User: How can a minibinder cover scattered hydrophobic patches while satisfying the exposed backbone groups between them? That is the problem at this site on the RsbT co-antagonist protein RsbRB from Bacillales.

Target: MHRNRELYSFLSDKATQLTEDWYATLNKNDQVGVYSSPDPRVIEKLKQQNHQFHLHFFKIFTLEECQFFDLLDDWIDDIGSDEEHLNTPIYFILREFFRTQNQYLDYIEQFVALHEGKYTQAEVNAWNRVVVKVFSEVMERFTQANHRYANKIMMDQQQTIVELSSPIISLKDHTALLPLIGNIDTARGMSLLESTLQQCAEKSVTRLFIDLSGVHAIDEVSAHQLSQLIESLHLIGIDTTLSGLQPDIAMKAVKLQLPFDKVTVKSTLAQAINTII

Starting binder: GREEEIAELRRLARDQPSPFNRSLARYALGARIGLFRVPEPSKRGAFDLRLRSVELLGKRVEPESLEYLRNMARFSGDRERERLFEEALARR

The two are predicted to dock like this:
């Protein structure tokens, strides 16, 4: 019922006009997102994406539904992973899908008017229903893709927060372990100083093991901050033992001539904990 | 070269006025001349390293820290590690 090659040809011939009219009437005052971009390269890509969407969409009028959605998936995946669209609020993207849906319904009405009396109301209803159905599937699939990318970004941020929190692990006999993981930059070093001193005071720690086996790099500022942490811990009566420090990092720290008290350094955490009674 | 670095580290380990720097120089020297090996930096994620540390430390770990680590894994959506920290709690 929904397939019709004359309709397909009519709509396909309008694809460029659909894109140009859509862009000409696009609200360019969104303040954020892809639709308000002044960058000519972003504009060109956006128009190409819109034009490709029309070309893929109209194939529904010549294909079975399952074949159609297989062809459309690449477009949805491409847009759903596009940085410009990822930075666009989902409700602006849905707004533009609804505008495009209205364009298609208007052109179907125009097609019927140009072929007065040729098509039954049942045929026209089937065409309009399939447009709505395809947009419903497209909007659902795109929203799912957008949600998956937003969740991935959120999970990556949560992992970063977990790494930066750097909780101490409380042990018996006023002892604790601080396992450091990842790169230690200036901002992280400042946070570690404040957080570690606070946690140790709250838990009445007198011995702290700092495990560096997960640390790949420490810049010069961060090495100063780590040494400042160790000195601050010493000043409040907390003995420190380092473990897993990479020898190249140790050599860099020595060349900085950091003015601190003696520190115990062991090659592994297992060797460091042998100092626990 | 390497021989020059070793000679420099021996001098630093002896002569640095900072006890901290002497300690680091001795450590770097020991590793350079093969007295001990330092394993390559771990590529494990944060929760895997914390879990391994908890396993190594065994019953020395206070239950409150295990509970906190379990809650952090839950916060990050890492259900596998959440379960593993729960199992560690249950073995207490």
């Amino acid at each position: 019922m929904h397939r019709n090659r004359e309709l397909y040809s009519f709509l396909s011939d309008k694809a460029t006009q659909l894109t140009e009219d859509w862009y000409a009437t696009l609200n360019k005052n969104d303040q954020v997102g892809v639709y308000s971009s002044p960058d000519p390269r972003v504009i060109e890509k956006l128009k190409q994406q819109n034009h490709q969407f029309h070309l893929h969409f109209f194939k529904i009028f010549t294909l079975e539904e399952c074949q159609f959605f297989d062809l459309l998936d690449d477009w949805i995946d491409d847009i759903g992973s596009d940085e410009e669209h990822l930075n666009t609020p989902i409700y602006f993207i849905l707004r533009e899908f609804f505008r495009t849906q209205n364009q298609y319904l208007d052109y179907i009405e125009q097609f019927v008017a140009l072929h007065e009396g040729k098509y039954t109301q049942a045929e026209v209803n089937a065409w309009n229903r399939v447009v709505v159905k395809v947009f419903s599937e497209v909007m659902e699939r795109f929203t799912q893709a957008n949600h998956r990318y937003a969740n991935k970004i959120m999970m990556d941020q949560q992992q970063t927060i977990v790494e930066l929190s750097s909780p101490i692990i409380s042990l018996k006999d006023h002892t604790a372990l601080l396992p450091l993981i990842g790169n230690i930059d200036t901002a992280r070093g400042m946070s570690l100083l404040e957080s570690t001193l606070q946690q140790c005071a709250e838990k009445s720690v007198t011995r702290l093991f700092i495990d560096l086996s997960g640390v790949h790099a420490i810049d010069e500022v961060s090495a100063h901050q780590l040494s400042q942490l160790i000195e601050s811990l010493h000043l409040i009566g907390i003995d420190t033992t380092l473990s897993g420090l990479q020898p190249d990092i140790a050599m860099k720290a020595v060349k900085l001539q950091l003015p601190f008290d003696k520190v115990t350094v062991k090659s592994t955490l297992a060797q460091a904990i042998n100092t626990i009674i | 070269g390497r021989e020059e670095e070793i000679a420099e580290l021996r001098r630093l380990a002896r002569d640095q006025p900072s006890p901290f720097n002497r300690s680091l120089a001795r450590y770097a020297l020991g590793a350079r001349i093969g007295l001990f090996r330092v394993p390559e930096p771990s590529k494990r994620g944060a929760f895997d390293l914390r879990l391994r540390s908890v396993e190594l430390l065994g019953k020395r770990v206070e239950p409150e820290s295990l509970e906190y680590l379990r809650n952090m894994a839950r916060f990050s959506g890492d259900r596998e590690r959440e379960r593993l920290f729960e199992e560690a709690l249950a073995r207490r």

Expert: Each step edits the binder and is judged against the running best. All structures are predicted, and every effect comes from comparing modelled interfaces, not from measurement.

User: What does E62R do?

Expert: It ranks far lower. Loop residue Glu62 pairs backbones with target Ser170 and rests against Leu171; with arginine, the binder cannot be placed reliably. Positive charge near target Lys172 may be responsible.

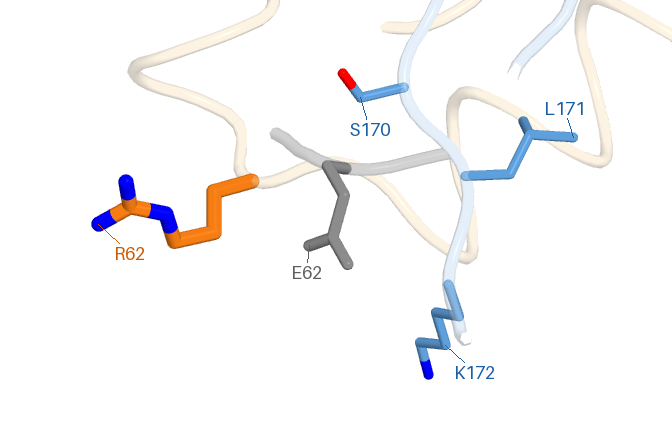
E62R overlaid on the earlier pose by target Ser170 and Lys172, with the old side chain gray, the new orange and target residues blue. These views use one predicted model apiece and draw its polar contacts as dashes; the description keeps to bonds found in a majority of the models.

User: And L49Q, in helix 3?

Expert: This is computed to be favorable and becomes the running best. Gln49 keeps leucine's contact with target Ile181 and adds a hydrogen bond to Ser213, so an amide seems to suit this partly polar spot.

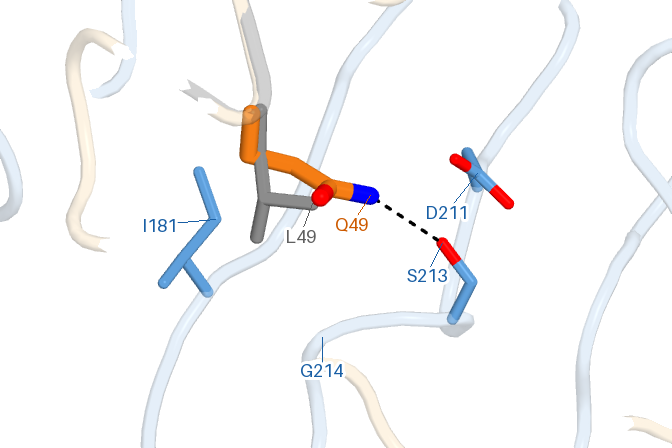
L49Q beside target Ile181 and Ser213.

User: What about S18A+A31S+L56F?

Expert: The trio ranks far lower, leaving no trustworthy pose. Beforehand, Ser18 hydrogen-bonds to the target's Leu258 backbone, Ala31 meets target Pro247, and Leu56 lies against target Leu269, Ala270 and Ile273. A lost bond or crowding could matter, but no edit is isolated.

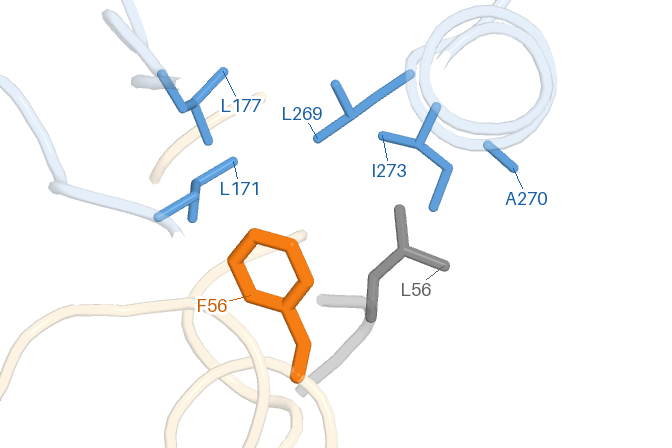
L56F overlaid on the earlier pose near target Leu269, Ala270 and Ile273.

User: How does L24W fare in helix 2?

Expert: It is computed to be strongly unfavorable. Leu24 touches target Ala253, while tryptophan also reaches Leu242, Leu245, Ala250, Phe260 and Val265. However, binder Ser18, Pro19 and Phe20 lose contacts, suggesting that the bulky ring displaces the start of the helix.

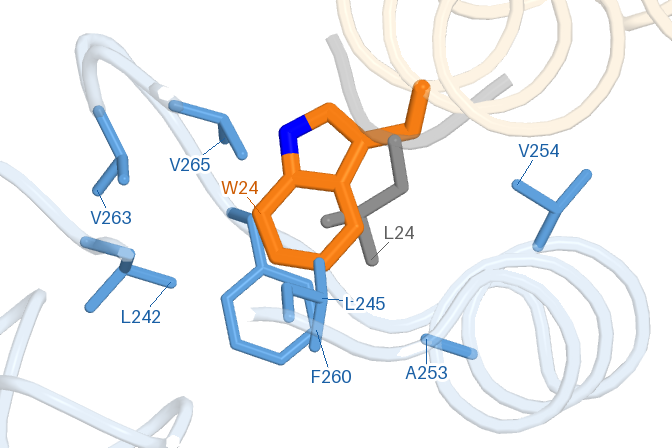
L24W among target Leu245, Ala253 and Phe260.

User: S42V?

Expert: That ranks far lower. The loop backbone at Ser42 hydrogen-bonds to target Ser213 and His216, whereas the valine variant has no dependable placement. A branched side chain may not fit this loop.

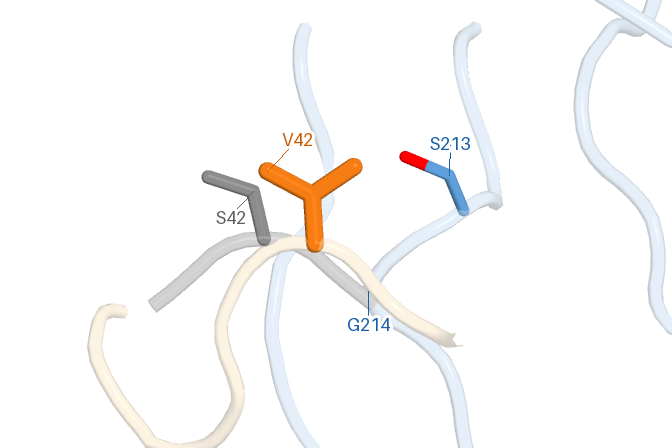
S42V near target Ser213 and Gly214.

User: What happens with R60Y?

Expert: It is computed to be highly unfavorable. Loop residue Arg60 pairs backbones with target Lys172, and with tyrosine the pose becomes uncertain. Tyrosine could make the same bond, so the contacts leave this unexplained.

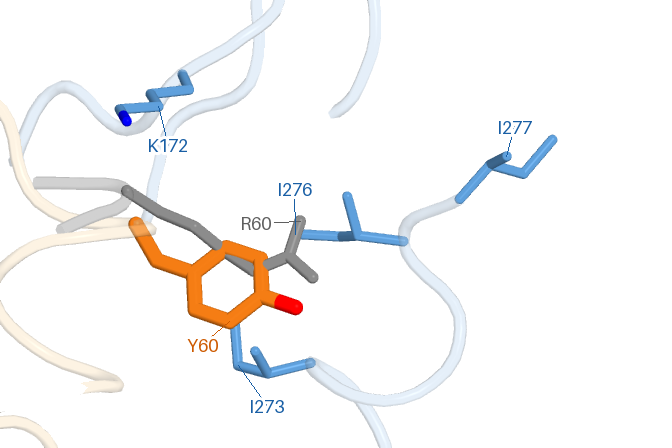
R60Y near target Lys172 and Ile276.

User: And V61A+S65L+L69N?

Expert: Together they rank far lower, with no reliable complex. Val61 covers target Ile169 and Leu171; in helix 4, Ser65 touches target Ile169 and bonds to the Ser170 backbone, while binder Leu69 grazes Ile169. The edits plausibly disrupt the fit along this strand, though their shares are unknown.

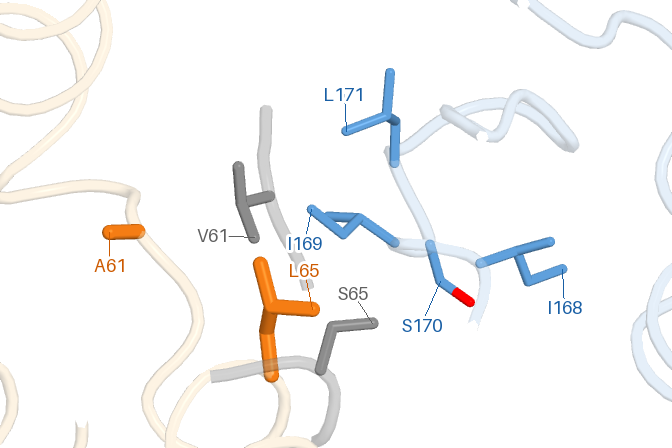
S65L and V61A overlaid on the earlier pose along target Ile169, Ser170 and Leu171.

User: What comes of R44D+F75Q?

Expert: The pair ranks higher and is carried forward. Loop position 44 only brushes target Ile181 either way, and Gln75 touches target Gln158 less than phenylalanine does. Binder Arg50 gains contact with target Val162 and a bond to the Pro179 backbone, while binder Gln49 loses its bond to Ser213. The benefit may be indirect and belongs to the pair.

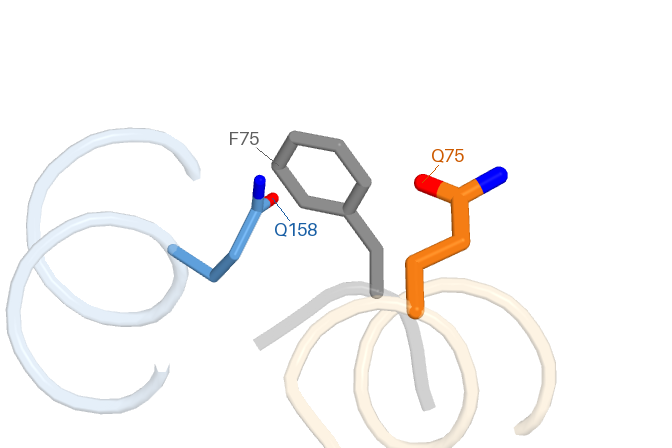
F75Q beside target Gln158.

User: L24F+Y27F?

Expert: This step is computed to be very unfavorable, and the binder's position is unresolved. Leu24 sits against target Ala253 and Val254. Tyr27 contacts target Leu245, Ala250 and Val265 and hydrogen-bonds to the Leu245 backbone. Extra bulk at 24, the missing hydroxyl at 27, or both could be the cause.

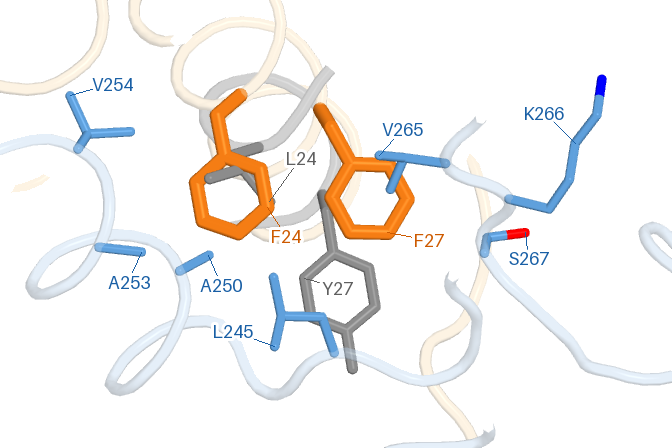
L24F and Y27F near target Leu245, Ala253 and Val265.

User: How about S23M, in the same helix?

Expert: It ranks lower. Methionine trades serine's hydrogen bond to the target's Val263 backbone for packing against Val265, and binder Ser18 loses its bonds to target Leu258 and Phe260. The nonpolar contact apparently fails to repay those losses.

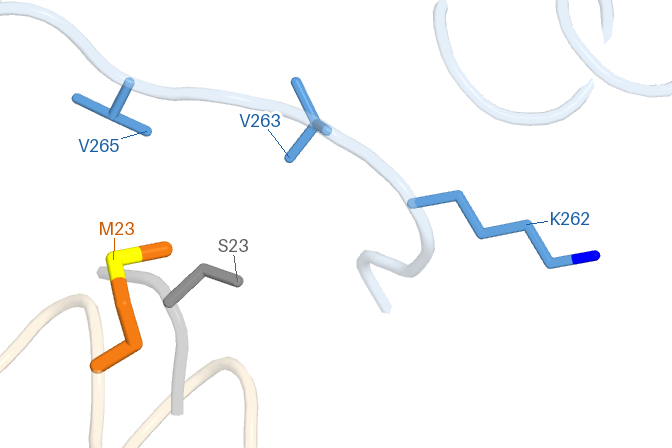
S23M by target Val263 and Val265.

User: And S23M+R50Y+R60N?

Expert: This combination is computed to be favorable, and all three edits stay. Tyr50 keeps arginine's contacts with target Val162, Ile169 and Pro179, adds Pro167 and Ile181, and bonds to the backbone of Pro167 instead of Pro179. Asn60 preserves the pairing with target Lys172, and Met23 again meets target Val265. An aromatic ring on a hydrophobic patch is a plausible explanation, but R50Y is never tested alone.

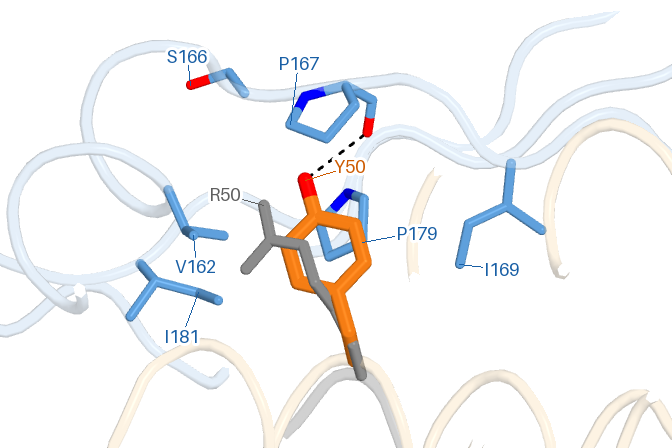
R50Y among target Val162, Pro167, Ile169 and Pro179.

User: What does S42E give?

Expert: A much lower rank. Ser42's backbone bond to target His216 disappears, and glutamate just skims Ser213. As with valine, the loop may not accommodate a larger residue.

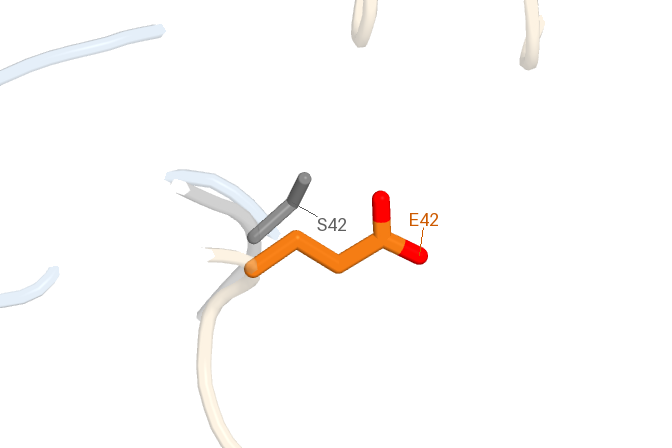
S42E in the binder's loop.

User: F20T?

Expert: The rank is about level, so Phe20 stays. Its ring contacts target Phe260 and Val263, while threonine retains only Phe260. New hydrogen bonds from binder Ser18 and Asn21 may compensate.

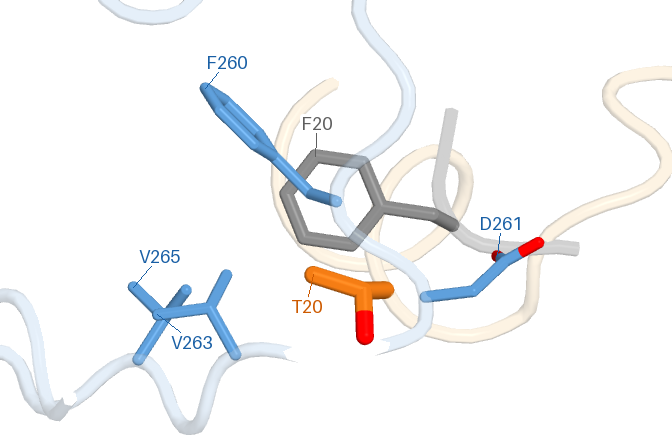
F20T near target Phe260 and Val263.

User: What about Q16E+R81Y?

Expert: These are computed to be strongly unfavorable. Loop position 16 leaves target Val254 and scarcely reaches Gln257, while position 81, in helix 5, has no stable target contact either way. Binder Glu8 also loses its contact with target Met251 and its salt bridge to Lys255.

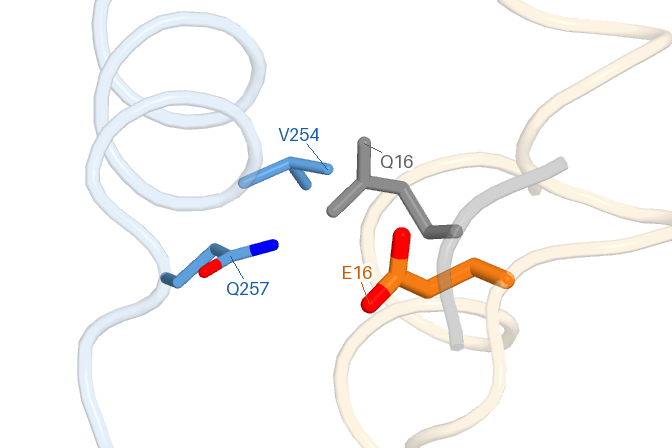
Q16E, from the paired edit, near target Val254 and Gln257.

User: And Q16E alone?

Expert: It is essentially neutral and is not kept. Glu16 exchanges packing on target Val254 for a hydrogen bond to Gln257. This implicates R81Y, alone or in combination, in the previous drop, although no direct contact explains how.

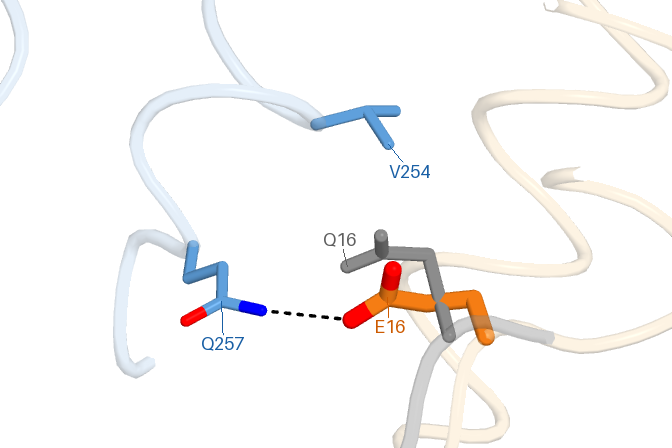
Q16E alone near target Val254 and Gln257.

User: How does S42Y do?

Expert: It ranks far lower. Serine's backbone bonds to target His216, but tyrosine yields no convincing pose. Branched, acidic and aromatic replacements all fare badly, which suggests a need for serine's small size or its hydroxyl.

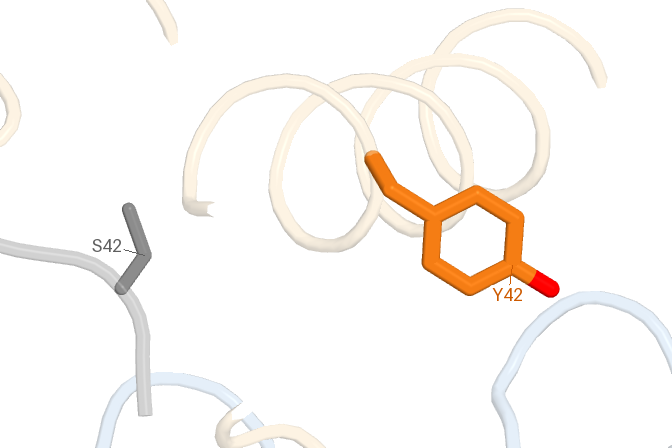
S42Y overlaid on the earlier pose.

User: And E62P?

Expert: It is computed to be unfavorable. Proline still touches target Ser170 and Leu171, but the backbone bond to Ser170 is gone, probably because proline has no amide hydrogen to donate.

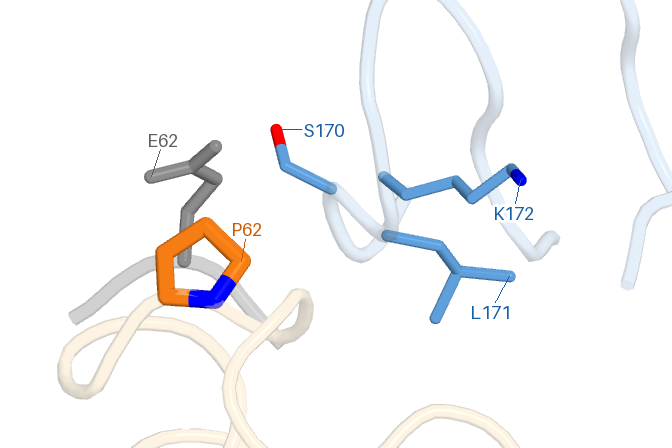
E62P beside target Ser170 and Leu171.

User: Which design is best overall?

Expert: The one carrying S23M+R44D+L49Q+R50Y+R60N+F75Q, which ranks far higher than the start and has a confidently predicted interface.

Final binder: GREEEIAELRRLARDQPSPFNRMLARYALGARIGLFRVPEPSKDGAFDQYLRSVELLGKNVEPESLEYLRNMARQSGDRERERLFEEALARR

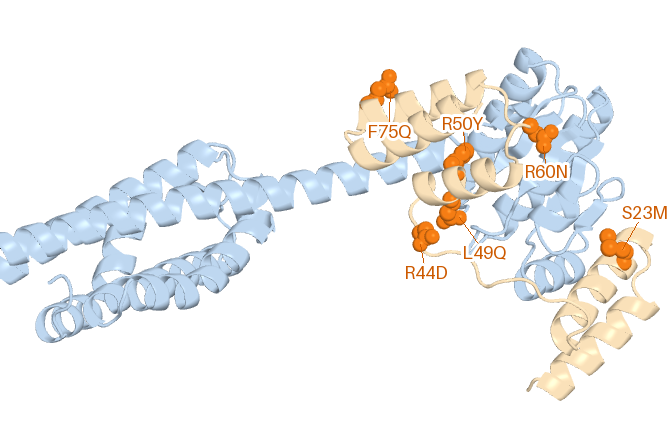
The final complex, with the target pale blue, the binder pale orange and side chains that differ from the start as orange spheres.

User: What does this target want from a binder?

Expert: The predictions favor nonpolar cover on its hydrophobic patches: binder Leu24 on target Ala250 and Val254, binder Leu56 and Leu57 around target Ile273, and binder Val61 on target Ile169 and Leu171. The best design also pairs packing with hydrogen bonds to the target's backbone, through Tyr27, Tyr50 and Ser65. Several of these positions change only in groups, and Leu57 never does, so their individual worth is uncertain.

The predictions also favor glutamine over leucine at binder position 49, serine at 42, and glutamate at 62, whose backbone pairs with target Ser170. Positions 16 and 20 show some tolerance. They argue against tryptophan at 24, larger residues at 42, tyrosine at 60, and arginine or proline at 62. Extra packing seems a poor bargain when it unsettles neighboring contacts.